Part of the surface of the histidine protein kinase SLN1 posed an awkward chemical problem. Its nonpolar side chains lay among lysines, glutamates and exposed backbone, so an antibody had to cover the greasy parts without stranding polar groups away from water.

The target sequence was: GPGDISHLRVLVAEDNLVNQEVISRMLKQEGITNLTMACNGAKAIDFVKESIENNENFDLIFMDVQMPEVDGLKATKMIRKNLQYNKPIIALTAFADESNVKECLNSGMSGFITKPISKTNIKKVLVEFLSN

The starting antibody Fv was: VH: DVQLQESGPSLVKPSQTLSLTCSVTGDEISLLYWSWIRKFPGNRLEYMGYVFPDGITIYNPSLKSRISITRDTSKNQYYLDLNSVTTEDTATYYCANVGYQYWGQGTLVTVSA VL: DIVLTQSPATLSVTPGNSVSLSCRASQSVDQQLHWYQQKSHESPRLLIKYTNSRVSGIPSRFSGSGSGTDFTLSINSVETEDFGMYFCQQQIGAQYTFGGGTKLEIK

Predicted structure:
């Protein structure tokens, strides 16, 4: 399995409270102890900006694609271009096809998982995108 | 540990289909995002395409009419089919995850009459 | 597609000396640039991800820098096990590409 991930900083941007609770529990079950929840794209951008200013950069971001006002695609573009965030951003999407996946990748995302989120897929993301 | 192993023919005739299998073994950490990459004589690397969860694929446009990447999650395997090969398809073929941290050992495929 | 140009094509170095390998992108790839090593008869090995993040287990003599279109892999005090091919690879958008490689060989 992956190495010790308990020290890694993870941000989740998700506007649905049930989905927030589900992914939070799954991440904690995998050993993540430093978890920040953003309720929308604008807060996600704010948290990333604050983390960089405080030299406490996130190691991984889960970004819901469909959020009101500032969606995940716009938030990702801002985070990549304006904040120069260089670590993985994983899309959370209700629907995936070739066109939607290309759109996510073109915004600067590193990969995606479809909703509903599963413990298995969370574990795979941690193994694939976080170092041991 | 996750381990990847390519298998398939080492020699394919022009105009035929090159078919390879990637077998994934290890603990229950399994495939999420998988790719095929090839290395030509002269050391040039080319990603060929990748398959995502639910079977979504993204292919290199230069190959789009000839390539098919599929998966069988029950066998922990994914596959490459490359149609209508020519000698220019001679290369070492690798399976690897999308993050490219896990690579197979590679298999040399020669396309020759 | 985004073209990655690596220079030099071949770099001869005496063990103990330091080297820098260049990768230039035809357009900005932000920070989405990775470095791989491939020794003879081995599969590629990821060294540096996202410009400057060294993968666990990679010796500290390897470091990466750059942004946008200009990237550098530095190897301080080259050891005999470091000889081989080095590739850069970009991961922006849907179409990943590799550079042509730099061969690091003993002088």
């Amino acid at each position: 399995g992956p190495g010790d991930i308990s020290h890694l900083r993870v941000l989740v941007a998700e506007d649905n409270l049930v989905n927030q609770e589900v992914i939070s529990r799954m991440l904690k079950q995998e050993g993540i102890t430093n978890l920040t929840m953003a309720c929308n794209g604008a807060k996600a951008i704010d948290f990333v900006k604050e983390s960089i200013e405080n030299n406490e950069n996130f190691d991984l971001i889960f970004m819901d694609v469909q959020m009101p006002e500032v969606d995940g695609l716009k938030a990702t573009k801002m985070i990549r271009k304006n904040l120069q965030y260089n670590k993985p951003i994983i899309a959370l999407t209700a629907f995936a096809d070739e066109s939607n996946v290309k759109e996510c990748l073109n915004s600067g995302m590193s990969g995606f998982i479809t909703k509903p989120i599963s413990k298995t897929n969370i574990k795979k993301v941690l193994v694939e995108f976080l170092s041991n | 540990d996750v381990q990847l192993q390519e298998s398939g023919p080492s020699l394919v005739k022009p105009s035929q289909t090159l078919s390879l299998t990637c077998s994934v073994t290890g603990d229950e950490i399994s495939l999420l995002y998988w790719s095929w990459i090839r290395k030509f004589p002269g050391n040039r690397l080319e990603y060929m395409g990748y398959v995502f969860p639910d079977g979504i694929t993204i292919y290199n446009p230069s190959l789009k009419s000839r390539i098919s990447i599929t998966r069988d999650t029950s066998k922990n395997q994914y596959y490459l089919d490359l149609n209508s090969v020519t000698t220019e398809d001679t290369a070492t073929y690798y399976c690897a995850n999308v993050g490219y941290q896990y690579w197979g050992q590679g298999t040399l495929v020669t396309v020759s009459a | 597609d985004i073209v990655l140009t690596q220079s030099p094509a071949t770099l001869s170095v005496t063990p103990g000396n330091s080297v820098s390998l260049s990768c230039r992108a035809s357009q900005s790839v932000d920070q989405q640039l990775h470095w791989y090593q491939q020794k003879s008869h081995e599969s590629p090995r990821l060294l540096i991800k996202y410009t400057n993040s060294r993968v666990s287990g990679i010796p500290s003599r390897f470091s990466g820098s750059g942004s946008g279109t200009d990237f550098t892999l530095s190897i301080n005090s080259v050891e005999t096990e470091d000889f081989g091919m080095y590739f850069c690879q970009q991961q922006i958008g849907a179409q990943y590409t590799f550079g042509g490689g730099t061969k690091l060989e003993i002088k």

All the structures and effects we followed came from computation, with no experiment behind them. Binder residues carry HC for heavy chain or LC for light chain, unprefixed residues belong to the target, and numbering runs sequentially along each chain.

## Mutant 1

We began with HC p.Leu31Ile + p.Val98Ala and LC p.Gln91Val + p.Gln95Asn. HC Leu31 had grazed Lys124, the HC Val98 backbone had hydrogen-bonded to Glu128, and neither glutamine had a steady contact. Predicted binding deteriorated versus the running best, then the starting design. No reliable pose emerged to explain why.

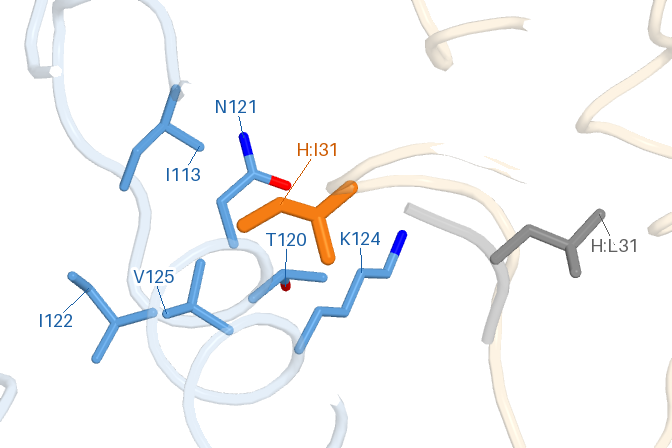
HC p.Leu31Ile is laid onto the earlier pose near Asn121 and Lys124, with the old side chain gray, the new one orange and the target blue. Each close-up shows one of several predicted models, with close polar atoms joined by dashes; the discussion ignores those that don't recur across predictions.

## Mutant 2

Next came HC p.Glu28Asp + p.Pro53Val + p.Ile56Val and LC p.Tyr96Asn. Only HC Ile56 had steadily touched the target, at Ala96, Asp97 and Val101. The predicted call was reduced binding. The pose was uncertain, so no single replacement could be blamed.

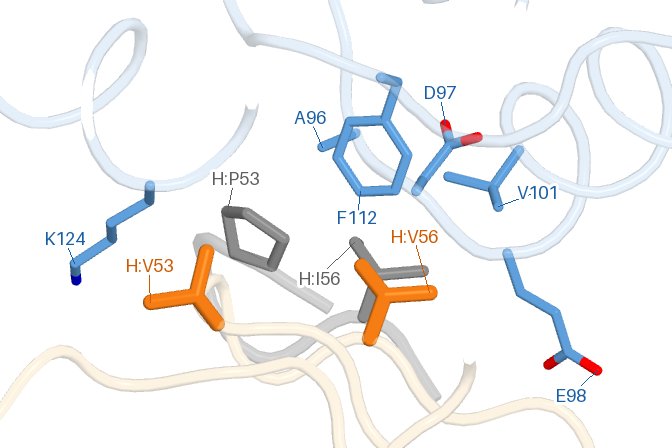
HC p.Ile56Val + p.Pro53Val are shown with Ala96, Asp97, Val101 and Phe112.

## Mutant 3

This mutant combined HC p.Asp27Ala + p.Phe52Tyr + p.Tyr102Met with LC p.Asp30Pro. HC Phe52 had rested on Val101 and Phe112, LC Asp30 had formed a salt bridge with Lys81, and the others had no lasting contact. The computed consequence for complex formation was a loss. A hydroxyl might have suited that nonpolar patch poorly, but without a dependable pose this remained a guess.

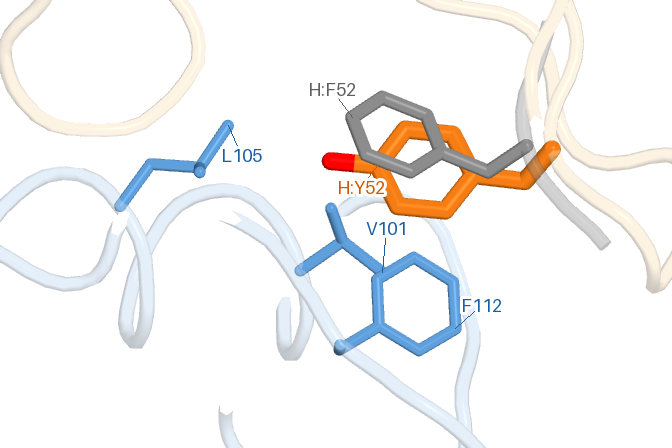
HC p.Phe52Tyr is laid onto the earlier pose beside Val101, Leu105 and Phe112.

## Mutant 4

In HC p.Ser30Gly + p.Tyr33Phe + p.Phe52Arg + p.Pro53Lys, two interface aromatics changed. HC Tyr33 had hydrogen-bonded to the Phe112 backbone and leaned on Glu128 and Phe129, while HC Phe52 covered Val101 and Phe112. HC Ser30 had brushed Lys124, and HC Pro53 had no steady partner.

With these replacements, the target was expected to find a looser partner. The pose was again unresolved, though removing a bonding hydroxyl and bringing charge to a nonpolar patch were plausible costs.

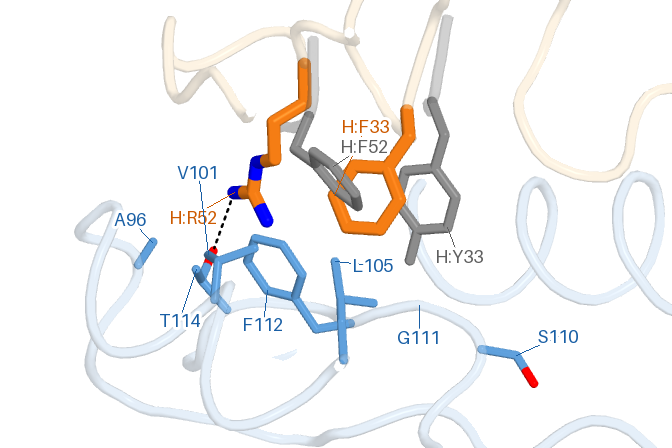
HC p.Tyr33Phe + p.Phe52Arg are shown with Val101, Leu105 and Phe112.

## Mutant 5

Then came HC p.Ser30Thr + p.Leu32Tyr + p.Asp54Asn + p.Ile56Val. In the first heavy loop, HC Ser30 and HC Leu32 had skimmed Lys124, the leucine also Glu128. In the second, HC Asp54 had hydrogen-bonded to Thr114, and HC Ile56 lay on Ala96, Asp97 and Val101. Predicted binding improved, and this became the running best.

The HC Thr30 backbone now bonded to Lys124, and HC Tyr32 lay against Val127 and Glu128. HC Asn54 bonded to the Ala96 backbone and met Phe112, while HC Val56 sat on Asp97 and Glu98. Firmer contact from the first loop may have helped, but the four shared the credit.

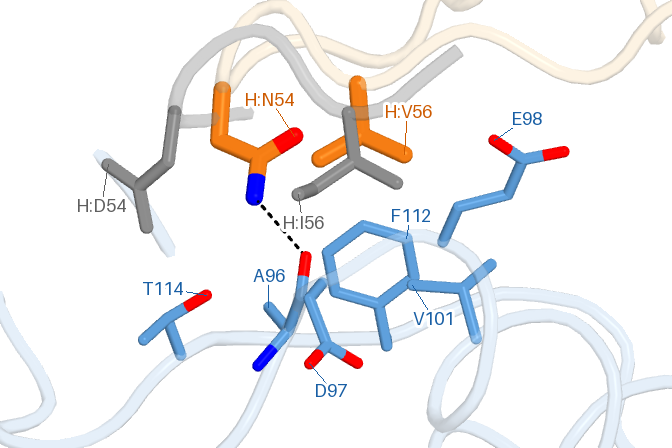
HC p.Ile56Val + p.Asp54Asn are shown with Ala96, Asp97, Glu98, Phe112 and Thr114.

## Mutant 6

LC p.Asp30Tyr changed the first-loop residue that had formed the salt bridge with Lys81. The predicted call was enhanced binding, and the tyrosine was kept. Its ring lay against Arg80 and Lys81, and LC Gln32 also settled onto Arg80. An exposed salt bridge competes with water, so an aromatic face along these long, cationic side chains was probably worth more.

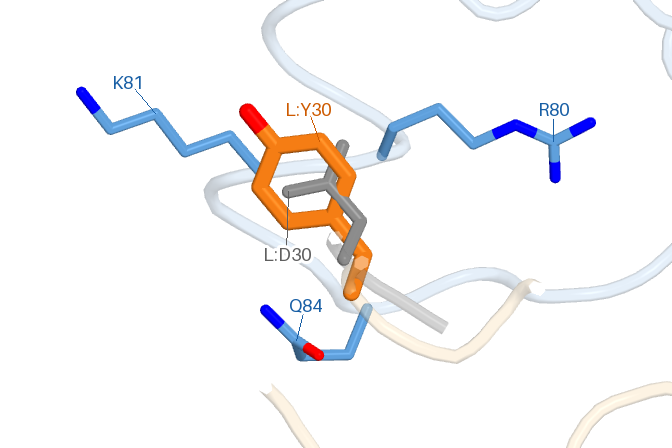
LC p.Asp30Tyr is shown with Arg80, Lys81 and Gln84.

## Mutant 7

Two positions along, LC p.Gln32His replaced the side chain resting on Arg80. The computed consequence was a large loss. No trustworthy pose remained, and I could only suspect that a rigid, polar ring fitted badly where glutamine could bend.

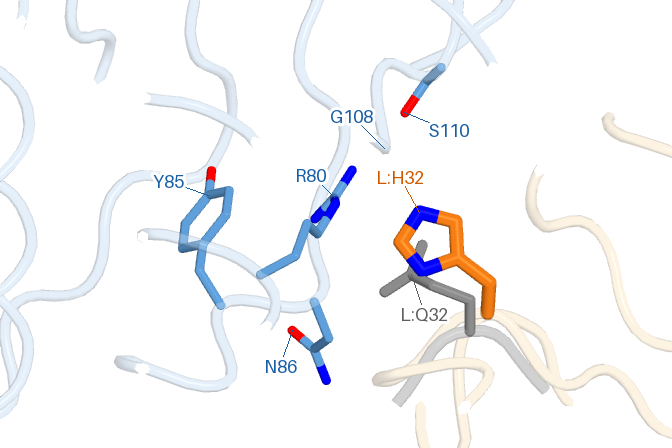
LC p.Gln32His is laid onto the earlier pose near Arg80, Tyr85 and Asn86.

## Mutant 8

In the third light loop, LC p.Ile92Phe replaced a residue that had scarcely reached Gly108. The target was expected to find this a tighter partner, and it became the running best. The ring settled on Gly108, presumably because glycine leaves its backbone open to a flat side chain.

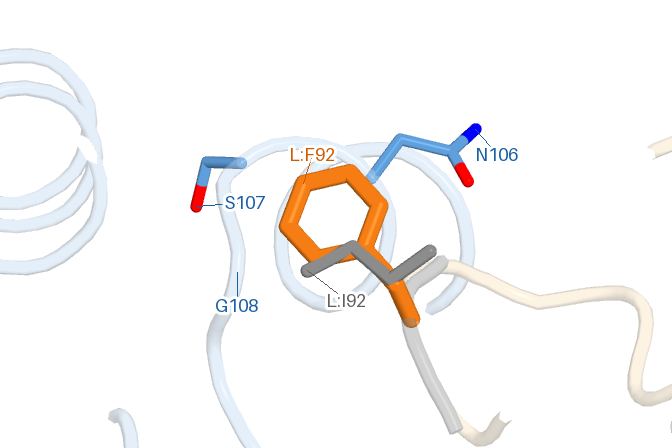
LC p.Ile92Phe is shown with Asn106, Ser107 and Gly108.

## Mutant 9

HC p.Pro53Tyr altered a second-loop proline that by now touched Lys124. Predicted binding held about steady, and the running best stood. The tyrosine reached Phe112, Asn121 and Lys124 and hydrogen-bonded to the Thr114 backbone. Those contacts did not explain the tie, though losing proline's rigidity may have offset them.

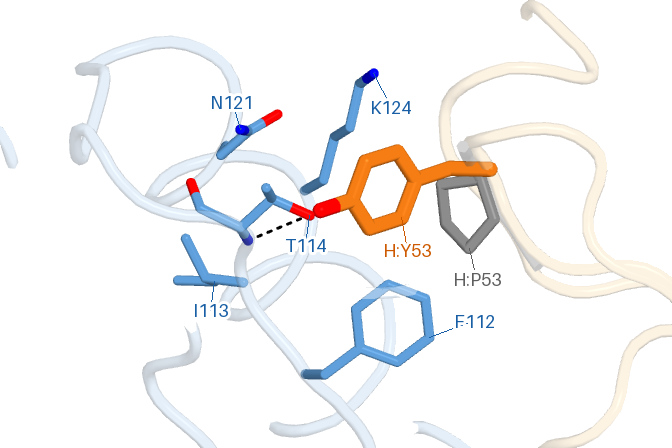
HC p.Pro53Tyr is shown with Phe112, Thr114, Asn121 and Lys124.

## Mutant 10

HC p.Leu31Phe enlarged another residue lying on Lys124. The predicted call was essentially unchanged binding, so the leucine stayed. The ring retained Lys124 and added Thr120, perhaps too peripheral a contact to matter.

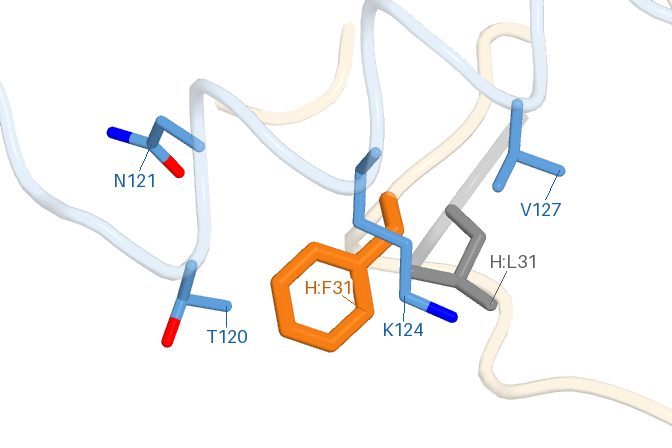
HC p.Leu31Phe is shown with Thr120 and Lys124.

## Mutant 11

HC p.Ile58Asn put an amide where isoleucine had pressed against Lys102. The computed consequence was a loss. Asparagine hardly reached the lysine, suggesting that this position needed nonpolar bulk against its hydrocarbon stem.

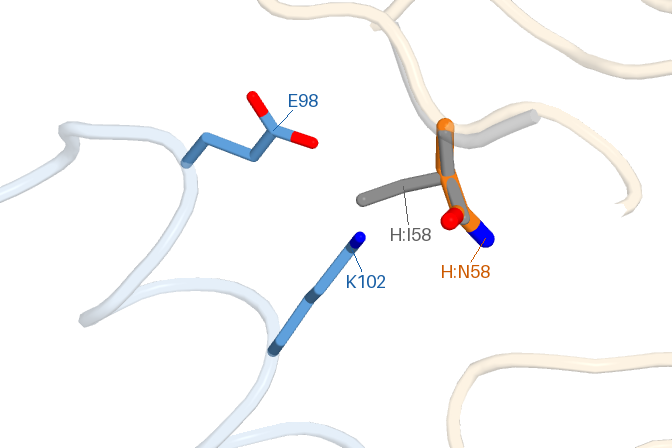
HC p.Ile58Asn is shown with Glu98 and Lys102.

## Mutant 12

Here HC p.Tyr32His + p.Asn54Ile + p.Val56Lys came with LC p.Asn52Thr. HC Tyr32 had covered Val127 and Glu128, HC Asn54 touched Phe112, HC Val56 touched Glu98, and LC Asn52 grazed Asn86. The target was expected to find this a far looser partner.

HC His32 hydrogen-bonded to Glu128 but gave up the tyrosine's packing, and HC Asn97 lost its own bond to Glu128. HC Lys56 only brushed Ala96, while HC Ile54 and LC Thr52 kept their predecessors' contacts. Lost packing was a likely cause, though no replacement was isolated.

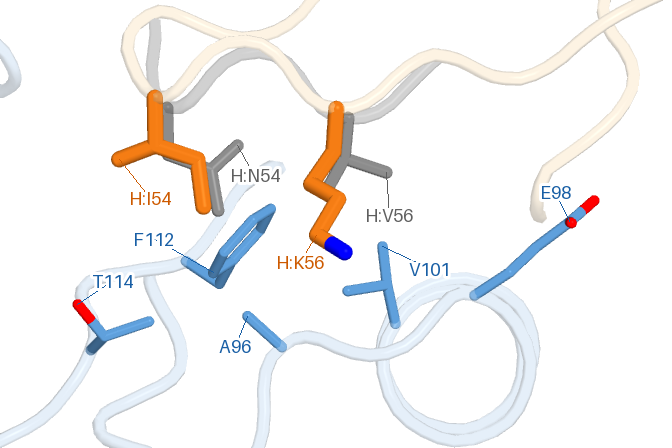
HC p.Asn54Ile + p.Val56Lys are shown with Ala96, Glu98 and Phe112.

## Mutant 13

HC p.Ile29Asp changed a first-loop residue with no steady target contact. Predicted binding improved over the running best, and the aspartate was carried forward.

It only grazed Lys124, but its neighbors shifted. HC Thr30 took over Val127 from HC Tyr32, which gained Val125 and a hydrogen bond to the Phe112 backbone. HC Tyr33 let go of Glu128 and Phe129. The benefit therefore seemed indirect, through a reseated loop.

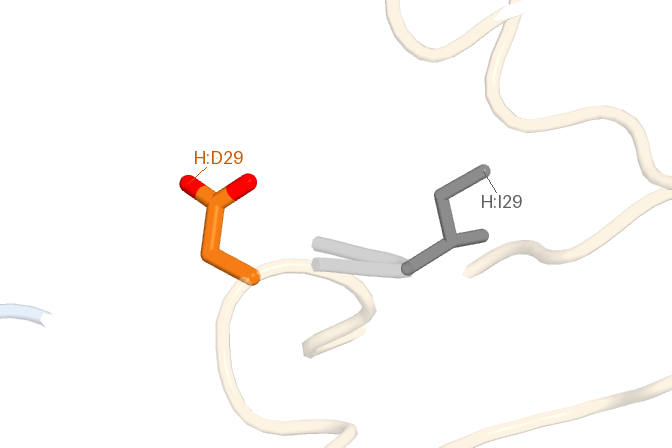
HC p.Ile29Asp is shown with the old binder laid onto the new pose and no target residue close enough to draw.

## Mutant 14

LC p.Gly93Arg added a side chain where the third light loop had made a backbone-to-backbone hydrogen bond with Leu105. The predicted call was reduced binding. That bond vanished and the arginine merely brushed Asn106, although HC Tyr50 gained contact with Leu105. Glycine's small size or flexibility had probably allowed the close approach.

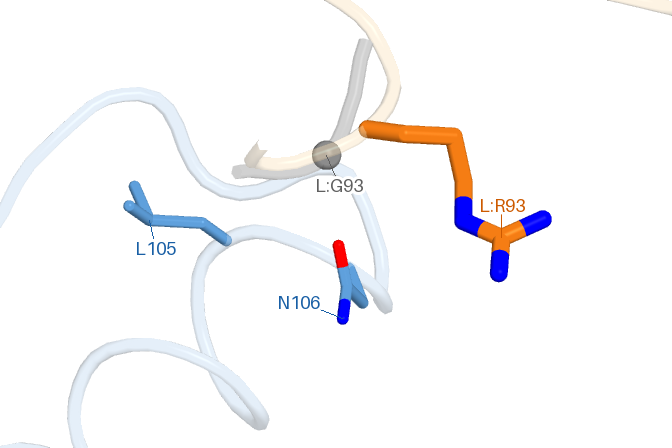
LC p.Gly93Arg is shown with Leu105 and Asn106.

## Mutant 15

HC p.Tyr32Trp enlarged a residue that had packed against Val125, Glu128 and Phe129, with hydrogen bonds to the Phe112 backbone and, through its own backbone, to Glu128. The computed consequence was a loss. Tryptophan kept only the packing on Glu128, and LC Asn52 lost a bond to Asn86. The site apparently suited tyrosine's size and hydroxyl, which histidine had also lacked.

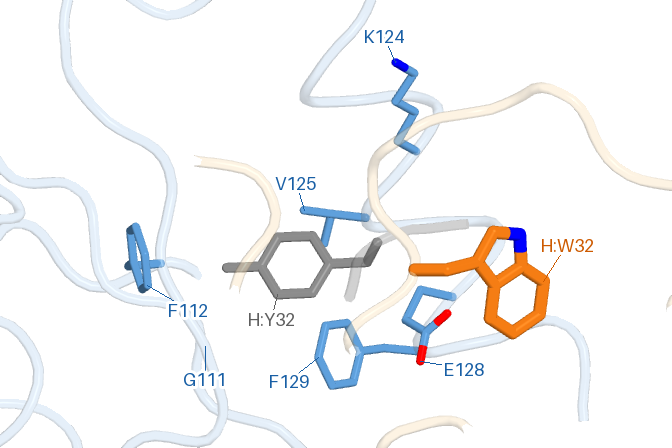
HC p.Tyr32Trp is shown with Phe112, Val125, Glu128 and Phe129.

## Mutant 16

This mutant joined HC p.Thr57Ser + p.Val98Lys to LC p.Gln32Pro + p.Tyr50His. HC Thr57 had skimmed Glu98, and HC Val98 lay on Glu128 and Phe129. LC Gln32 and LC Tyr50 had both hydrogen-bonded to Asn86, the tyrosine also packing there and on Pro88. The target was expected to find a looser partner.

HC Ser57 changed little, HC Lys98 kept only Glu128, and both new LC residues scarcely touched Asn86. Other light-chain contacts with Gln84, Asn86 and Leu105 disappeared, suggesting a general loosening on that side.

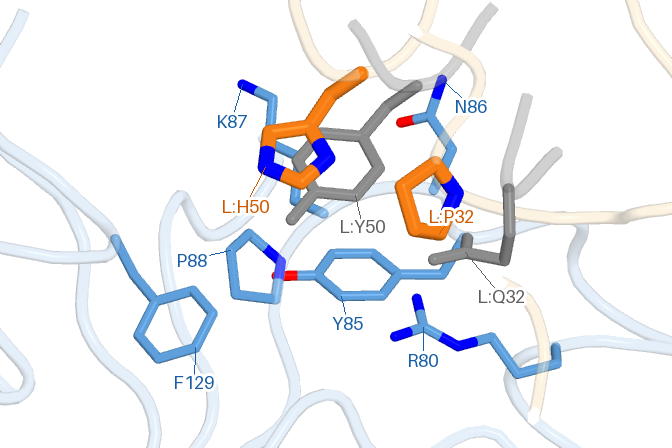
LC p.Tyr50His + p.Gln32Pro are shown with Arg80, Asn86 and Pro88.

## Mutant 17

HC p.Pro53Tyr returned, with HC p.Gly99Leu and LC p.Gln32Leu. HC Pro53 had been grazing Asn121, HC Gly99 had no steady contact, and LC Gln32 had bonded to the Asn86 backbone. Predicted binding improved, and all three were kept.

HC Tyr53 packed against Phe112, Asn121 and Lys124 and bonded to both the backbone and side chain of Thr114. The HC Leu99 backbone bonded to Glu128, and LC Leu32 rested on Arg80. Since the tyrosine alone had earlier been neutral, the gain may have depended on the leucines or on the reseated first heavy loop.

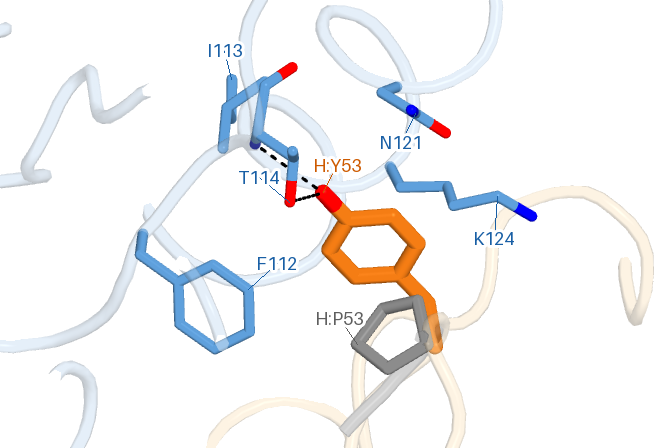
HC p.Pro53Tyr is shown with Phe112, Thr114, Asn121 and Lys124.

## The design and the site

That last mutant was the overall best, with a confidently modelled interface and predicted binding far better than the start. It carried HC p.Ile29Asp + p.Ser30Thr + p.Leu32Tyr + p.Pro53Tyr + p.Asp54Asn + p.Ile56Val + p.Gly99Leu and LC p.Asp30Tyr + p.Gln32Leu + p.Ile92Phe.

Its sequence was: VH: DVQLQESGPSLVKPSQTLSLTCSVTGDEDTLYYWSWIRKFPGNRLEYMGYVFYNGVTIYNPSLKSRISITRDTSKNQYYLDLNSVTTEDTATYYCANVLYQYWGQGTLVTVSA VL: DIVLTQSPATLSVTPGNSVSLSCRASQSVYQLLHWYQQKSHESPRLLIKYTNSRVSGIPSRFSGSGSGTDFTLSINSVETEDFGMYFCQQQFGAQYTFGGGTKLEIK

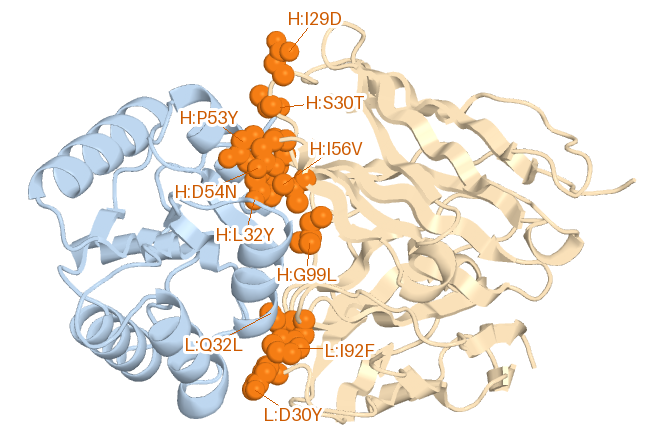
The whole final complex is shown with the target pale blue, the binder pale orange and side chains that differ from the start as orange spheres.

On the heavy chain, the predictions favored aromatics around Phe112: tyrosine at HC 32, supported by aspartate at HC 29, alongside HC Phe52 and, with less certain benefit, HC Tyr53. They favored nonpolar bulk at HC 58 against Lys102, and the best design held Glu128 through the backbone of HC 98 and 99.

On the light chain, they favored tyrosine at LC 30 against Arg80 and Lys81, phenylalanine at LC 92 over Gly108, and glycine at LC 93 beside Leu105. LC Tyr50 remained on Asn86 and Pro88, and LC 32 accepted glutamine or leucine.

The replacements to avoid were tryptophan at HC 32, asparagine at HC 58, arginine at LC 93 and especially histidine at LC 32. Even beside its charged residues, the modelled site often preferred a well-fitted ring or hydrocarbon side chain that left the backbone hydrogen bonds intact.